# Fitting a minibinder to an ASCH domain

How does a small protein hold on to a surface where charged side chains sit beside aromatic rings? Covering a ring sheds water profitably, but burying a charge is costly without a partner. That is the problem posed by our target, an ASCH domain-containing protein from Hymenobacter.

Here is the target: MVLGFNEAFIPAIVAGTKIHTIRAGQRWQAGVVAQFCARAQQPDCYEFWGPRPIVRVQAVELTATELRIDGRRLEPAELLALAQADGFAVAAELLAFFADQPLPFHAQLLHWTDHRY

And here is our starting minibinder, 82 residues long: QNNDDDEDNPRRVRRRRQIRQFLPDLRQQIREQGGAGASDADVEAVFDQVSRRLGGNPTAQRALRVLRQQWRTNPEFRAYLQ

Predicted structure:
């Protein structure tokens, strides 16, 4: 299953500082092998990293004031940690990244490491 | 073919790029107003100035509104900016 990323995220993924990704809807399950691709909807799509299983999926709900993981509201310090582990500088950058979605925004946090929230 | 490319969404990528362009300047301007010692009114004025500089760019304005709301409500982000 193809997991597409903007090329700007590639250095953080390869370095191991981005360890998960947020994807709208409920299309993913633990055990599914992800192909890590750039330009996923273009003819010059390419794999930039070896295929890896999605080892854990956690439910995400984003509202105007909070982010919930598996129904639990994250406190500011934990939200900062999640944002940085998702390849953002601060939580506000992550929230702004998804600001074009109607709220509440329902998504999945896809893990390819054993990290969890 | 099951492609998931949410992180390659052009509007979101543009917002991330814009935030990365103006967030350091925003942070520096707040630091120049006294950083942790700056009043909320002084910080709000910096947000107003940045908003005027961004003009009628709706993507950039939406991003700035999220940053402003986070500064108002999120202690970790307040500390990061101040």
């Amino acid at each position: 299953m193809v997991l597409g990323f903007n090329e700007a995220f590639i250095p953080a993924i390869v370095a191991g500082t981005k360890i998960h990704t947020i994807r709208a809807g409920q299309r993913w399950q633990a055990g599914v092998v992800a192909q890590f691709c750039a330009r996923a909807q273009q003819p010059d799509c390419y794999e930039f990293w070896g295929p890896r299983p999605i080892v854990r999926v956690q439910a995400v709900e984003l509202t105007a004031t909070e982010l919930r993981i598996d129904g639990r509201r994250l406190e500011p310090a934990e939200l900062l940690a999640l944002a940085q582990a998702d390849g953002f500088a601060v939580a506000a950058e992550l929230l702004a990244f998804f600001a074009d979605q109607p709220l509440p925004f329902h998504a999945q946090l896809l893990h390819w490491t054993d990290h969890r929230y | 073919q099951n492609n998931d490319d949410d992180e390659d969404n052009p509007r979101r990528v543009r917002r991330r790029r814009q935030i990365r362009q103006f967030l350091p300047d925003l942070r520096q301007q707040i630091r120049e107003q006294g950083g942790a010692g700056a009043s909320d009114a002084d910080v709000e004025a910096v947000f107003d100035q940045v908003s005027r500089r961004l003009g009628g760019n709706p993507t950039a304005q939406r991003a700035l509104r999220v940053l402003r709301q986070q500064w108002r409500t999120n202690p970790e982000f307040r500390a990061y900016l101040q």

Every structure and binding effect we discuss is computed, not measured. A script makes changes to the best design so far, which we call the template. Residues belong to the binder unless I assign them to the target.

## The acidic loop and the helices beyond it

We begin with phenylalanine in place of Glu7 and threonine in place of Val13. Predicted binding resembles that of the template, which we keep. In the N-terminal loop, Glu7 forms salt bridges with target Lys18 and Arg23; the ring instead lies against target Arg23 and Phe98, in a shifted pose. Thr13 only grazes target Asn6. New packing may offset the lost charge pairs.

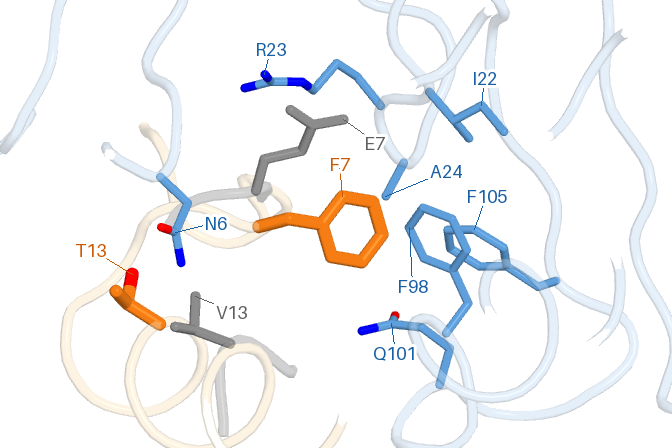
Phenylalanine in place of Glu7 and threonine in place of Val13, near target Asn6, Arg23 and Phe98, with old side chains gray, new ones orange and target residues blue. The close-ups each come from a single predicted structure, whose polar contacts are dashed; the text goes by what most predictions agree on, which may be fewer bonds.

Leucine in place of Asn3, asparagine in place of Arg16 and tyrosine in place of Asn74 produce far looser predicted binding than the template. Arg16, on the first helix, lies against target Phe9, Phe88 and Phe97 and pairs with target Glu93, while the two original asparagines hardly reach the target. That makes losing arginine the main suspect, but the variant cannot be placed reliably.

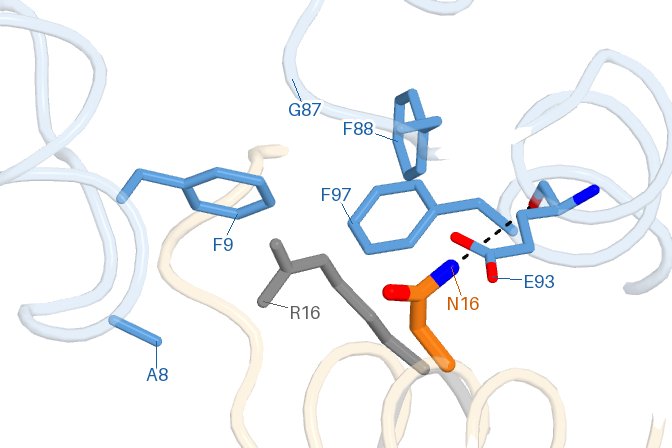
Asparagine in place of Arg16, near target Phe9, Phe88, Glu93 and Phe97.

Now take glutamine in place of Asn3, proline in place of Glu76 and leucine in place of Phe77. For predicted binding, this is severely detrimental, and again no dependable structure emerges. Proline may disturb the fourth helix, where Phe77 normally covers target Val90 and Ala92.

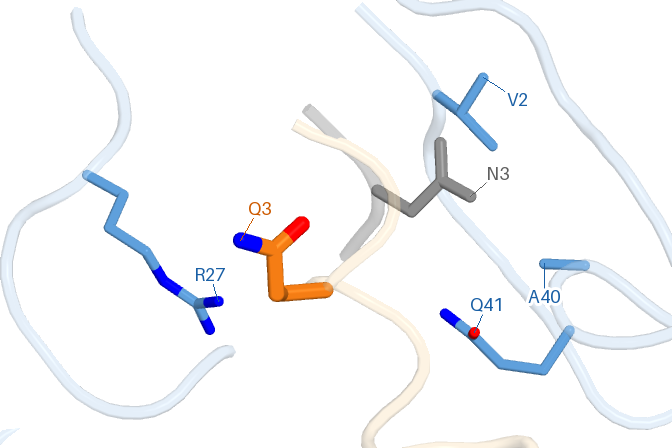
Glutamine in place of Asn3, near target Arg27 and Gln41.

## Around the first helix

With isoleucine in place of Arg15, predicted binding surpasses that of the template. Arginine hydrogen-bonds to the backbone of target Ala96 and Phe97 and pairs with target Asp100; isoleucine simply rests against the latter two. Exposed polar contacts compete with water, so a well-fitting branched side chain may be worth more here. This becomes our template.

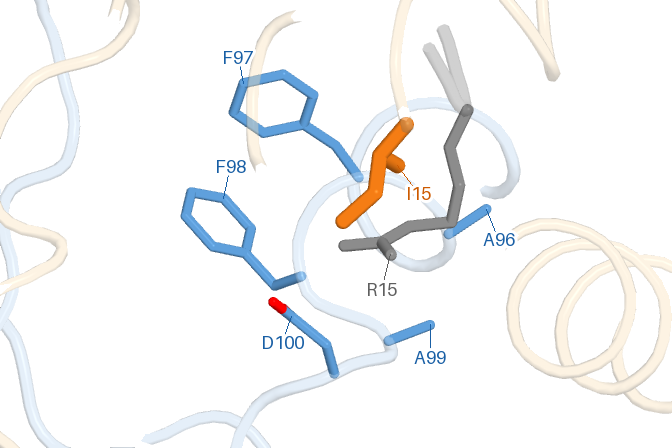
Isoleucine in place of Arg15, beside target Ala96, Phe97 and Asp100.

Alanine in place of Asp8, methionine in place of Arg12 and lysine in place of Ile15 give looser computed binding. Lysine restores a salt bridge from position 15 to target Asp100, but methionine gives one up, and alanine loses hydrogen bonds to the backbone of target Arg39 and Ala40. We cannot apportion the blame.

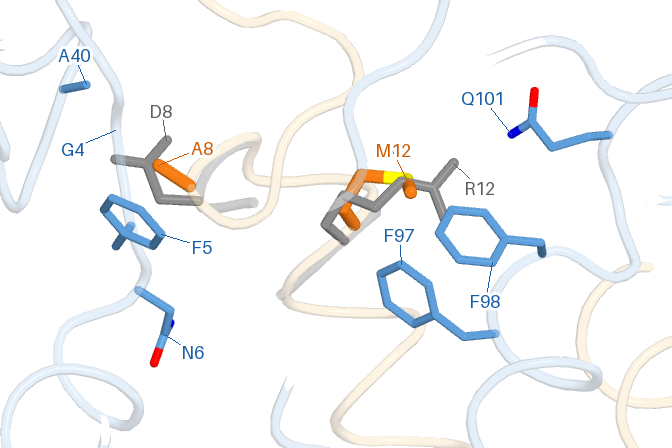
Alanine in place of Asp8 and methionine in place of Arg12, near target Phe5, Ala40 and Phe97.

Next come asparagine in place of Gln1 and threonine in place of Pro24. For modelled binding, the pair is greatly beneficial, and we carry both forward. Their own contacts do not explain it: Asn1 merely brushes target Arg27, and position 24 makes no lasting contact. Removing proline may regularize the first helix, which would fit the new packing of Ile19 against target Phe97, and of Arg20 and Leu23 against target Glu93.

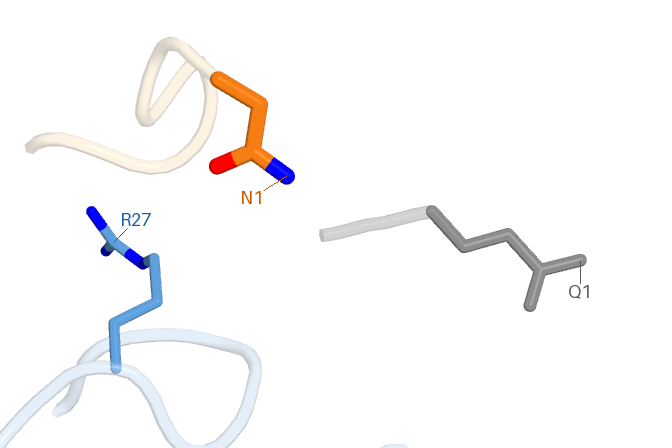
Asparagine in place of Gln1, near target Arg27, with the old binder laid onto the new pose.

With glutamate in place of Ile15 and valine in place of Arg16, predicted binding trails the template's. Glutamate gives up contact with target Phe97 and brings a negative charge near target Asp100. The short valine meets target Asn6 and Phe97 but no longer reaches target Phe9. Either change could be responsible.

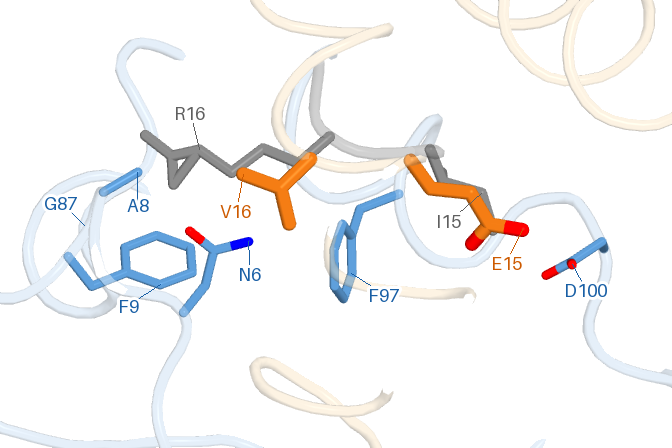
Glutamate in place of Ile15 and valine in place of Arg16, near target Phe9, Phe97 and Asp100.

## Across the helical face

Tyrosine in place of Arg12, isoleucine in place of Gln70 and leucine in place of Glu76 yield weaker predicted binding. Ile70 and Leu76 touch more of the target than their predecessors. Tyrosine, though, keeps only the packing against target Phe97, losing the hydrogen bond to its backbone and the salt bridge to target Asp100. Those losses may outweigh the added surface.

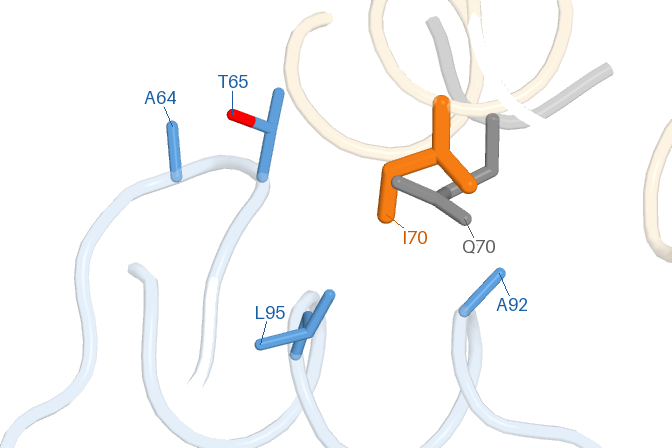
Isoleucine in place of Gln70, near target Thr65, Ala92 and Leu95.

Consider isoleucine in place of Val13, valine in place of Ile19 and glutamate in place of Asp42. The computed effect on binding is beneficial, so all three enter the template. Val19 stays against target Glu93 and Ala96 but leaves target Phe97, while Ile15 regains contact with target Asp100. Position 13 remains marginal and position 42 makes no stable contact, so the reason is unclear.

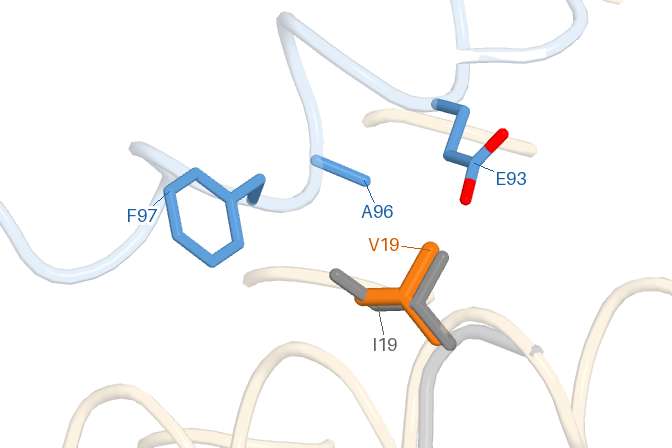
Valine in place of Ile19, beside target Glu93, Ala96 and Phe97.

With leucine in place of Ile15 and valine in place of Leu67, expected binding falls far behind the template's. Both changes look conservative, yet Leu15 only skims target Phe97, and Val67, on the third helix, nearly loses target Ala92 and Ala96. Shape and reach seem to matter beyond hydrophobicity alone.

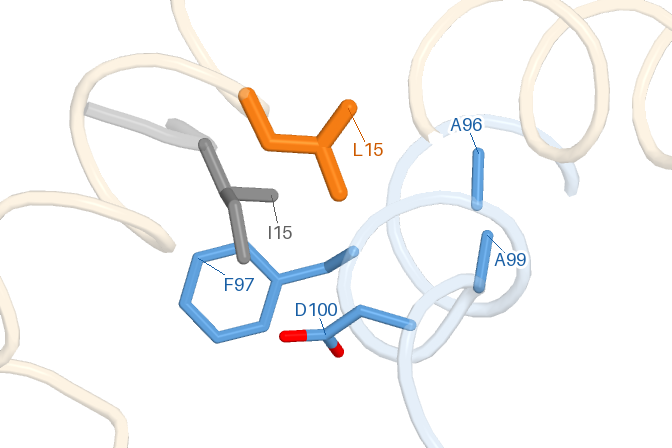
Leucine in place of Ile15, near target Ala96, Phe97 and Asp100.

## The loop and the edges of the site

Alanine in place of Asp8, with serine in place of both Thr59 and Phe77, loosens predicted binding. Alanine again forfeits the hydrogen bonds to target Arg39 and Ala40, and Ser77 cannot cover target Val90 and Ala92 as the ring does. Thr59 has little contact to lose, so I suspect the other two.

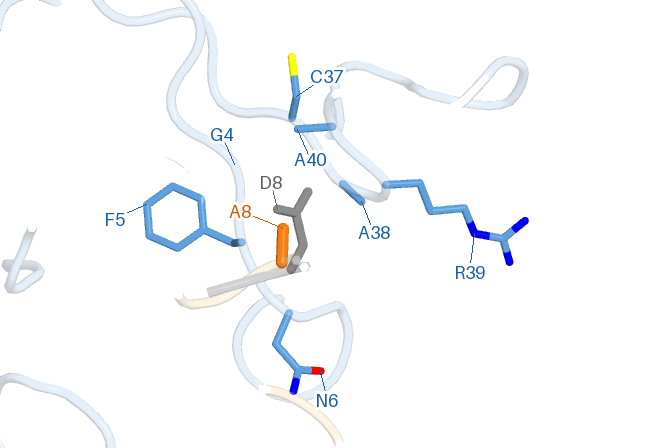
Alanine in place of Asp8, near target Gly4, Phe5, Arg39 and Ala40.

As far as modelled binding goes, valine in place of Asp5 is detrimental. Aspartate hydrogen-bonds to the backbone of target Ala24, whereas valine settles against target Ile22, Phe88, Phe97 and Phe98. Meanwhile, Asp6 loses its salt bridges to target Arg23 and Arg27. The rearrangement apparently costs more than the hydrophobic contacts repay.

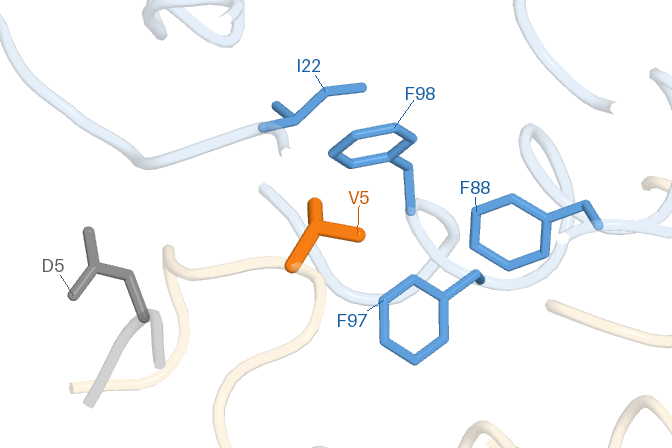
Valine in place of Asp5, near target Ile22, Phe88, Phe97 and Phe98, with the old binder laid onto the new pose.

The design with asparagine in place of Glu7 trails the template in predicted binding. Asparagine keeps contact with target Phe9 but loses the salt bridges to target Lys18 and Arg23 and the hydrogen bond to target Thr21. Unlike the phenylalanine we saw earlier, it presumably offers too little packing in exchange.

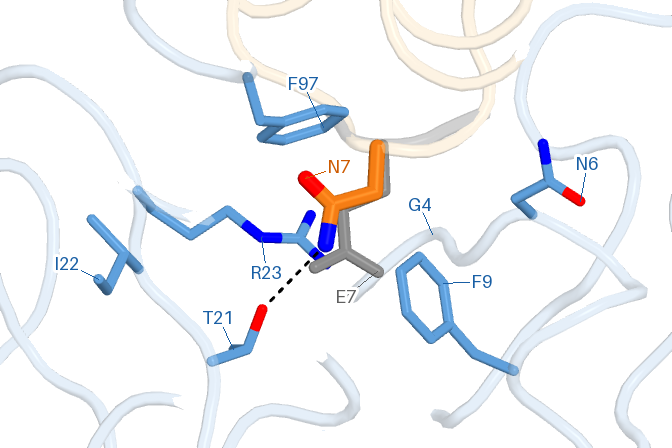
Asparagine in place of Glu7, near target Phe9, Thr21 and Arg23.

Glutamate in place of Arg11, tyrosine in place of Arg62 and methionine in place of Leu67 produce much looser computed binding. Tyrosine gains contact with target Ala99 and Leu103, but methionine pulls back from target Ala92 and Ala96. At position 11, a salt bridge to target Asp100 becomes a meeting of like charges. Repulsion and lost packing may both contribute.

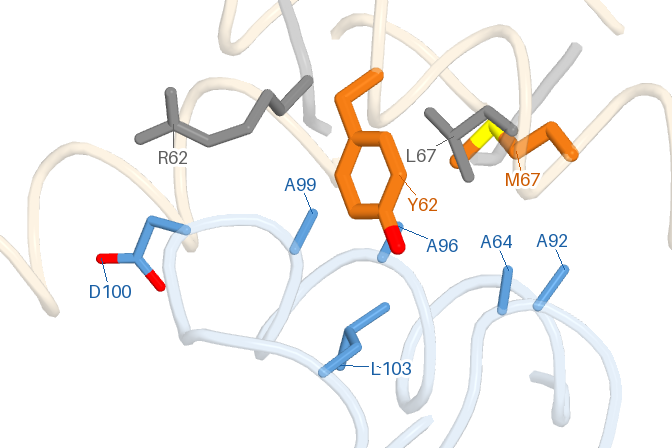
Tyrosine in place of Arg62 and methionine in place of Leu67, near target Ala92, Ala96, Ala99 and Leu103.

Isoleucine in place of Asn9 is predicted to harm binding. Either side chain only brushes target Gln41, so direct contacts tell us little. Asp6 does lose its salt bridge to target Arg27, which suggests an indirect effect on the loop.

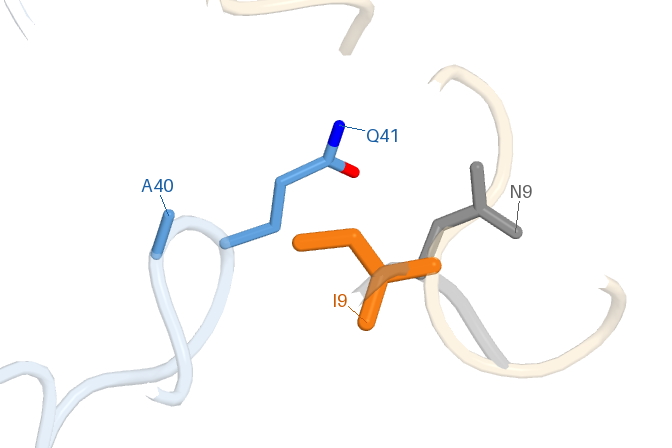
Isoleucine in place of Asn9, near target Ala40 and Gln41.

With phenylalanine in place of Leu23, modelled binding falls short of the template's. The ring keeps contact with target Glu93 and adds target Val90, while Arg16, on the same helix, leaves target Ala8. Perhaps the extra bulk nudges the helix out of position.

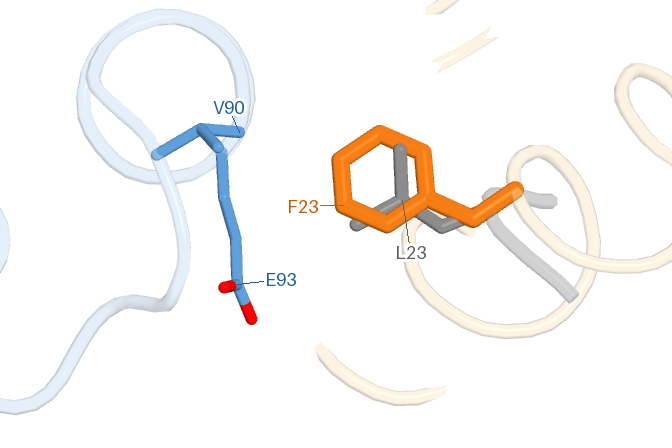
Phenylalanine in place of Leu23, beside target Val90 and Glu93.

## The interface as a whole

Our best design is therefore the ninth, predicted to bind far better than the start, with a confidently modelled interface. It carries Asn1, Ile13, Ile15, Val19, Thr24 and Glu42.

Here is its sequence: NNNDDDEDNPRRIRIRRQVRQFLTDLRQQIREQGGAGASDAEVEAVFDQVSRRLGGNPTAQRALRVLRQQWRTNPEFRAYLQ

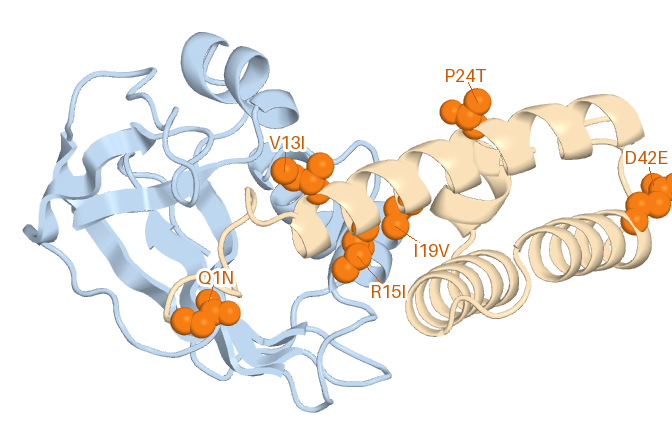
The final complex, with the target pale blue, the binder pale orange and side chains that differ from the start as orange spheres.

So what does this target want? The predictions favor an acidic loop: Asp6 and Glu7 pair with the basic patch of target Lys18, Arg23 and Arg27, while Asp5 and Asp8 hydrogen-bond to the target's backbone. On the first helix, they favor Arg11 and Arg12 beside target Asp100, Ile15 and the long Arg16 against target Phe97, and Arg20 and Leu23 at target Glu93. Hydrophobic Val66, Leu67, Phe77 and Tyr80 cover the target's nonpolar side chains between its Ala89 and Ala96.

The predictions argue against stripping the loop's charges, placing acids near target Asp100, or enlarging Leu23 to a ring. More tentatively, since these changes come in groups, they favor leaving proline out of the contacting helices and keeping the exact shapes of Ile15 and Leu67.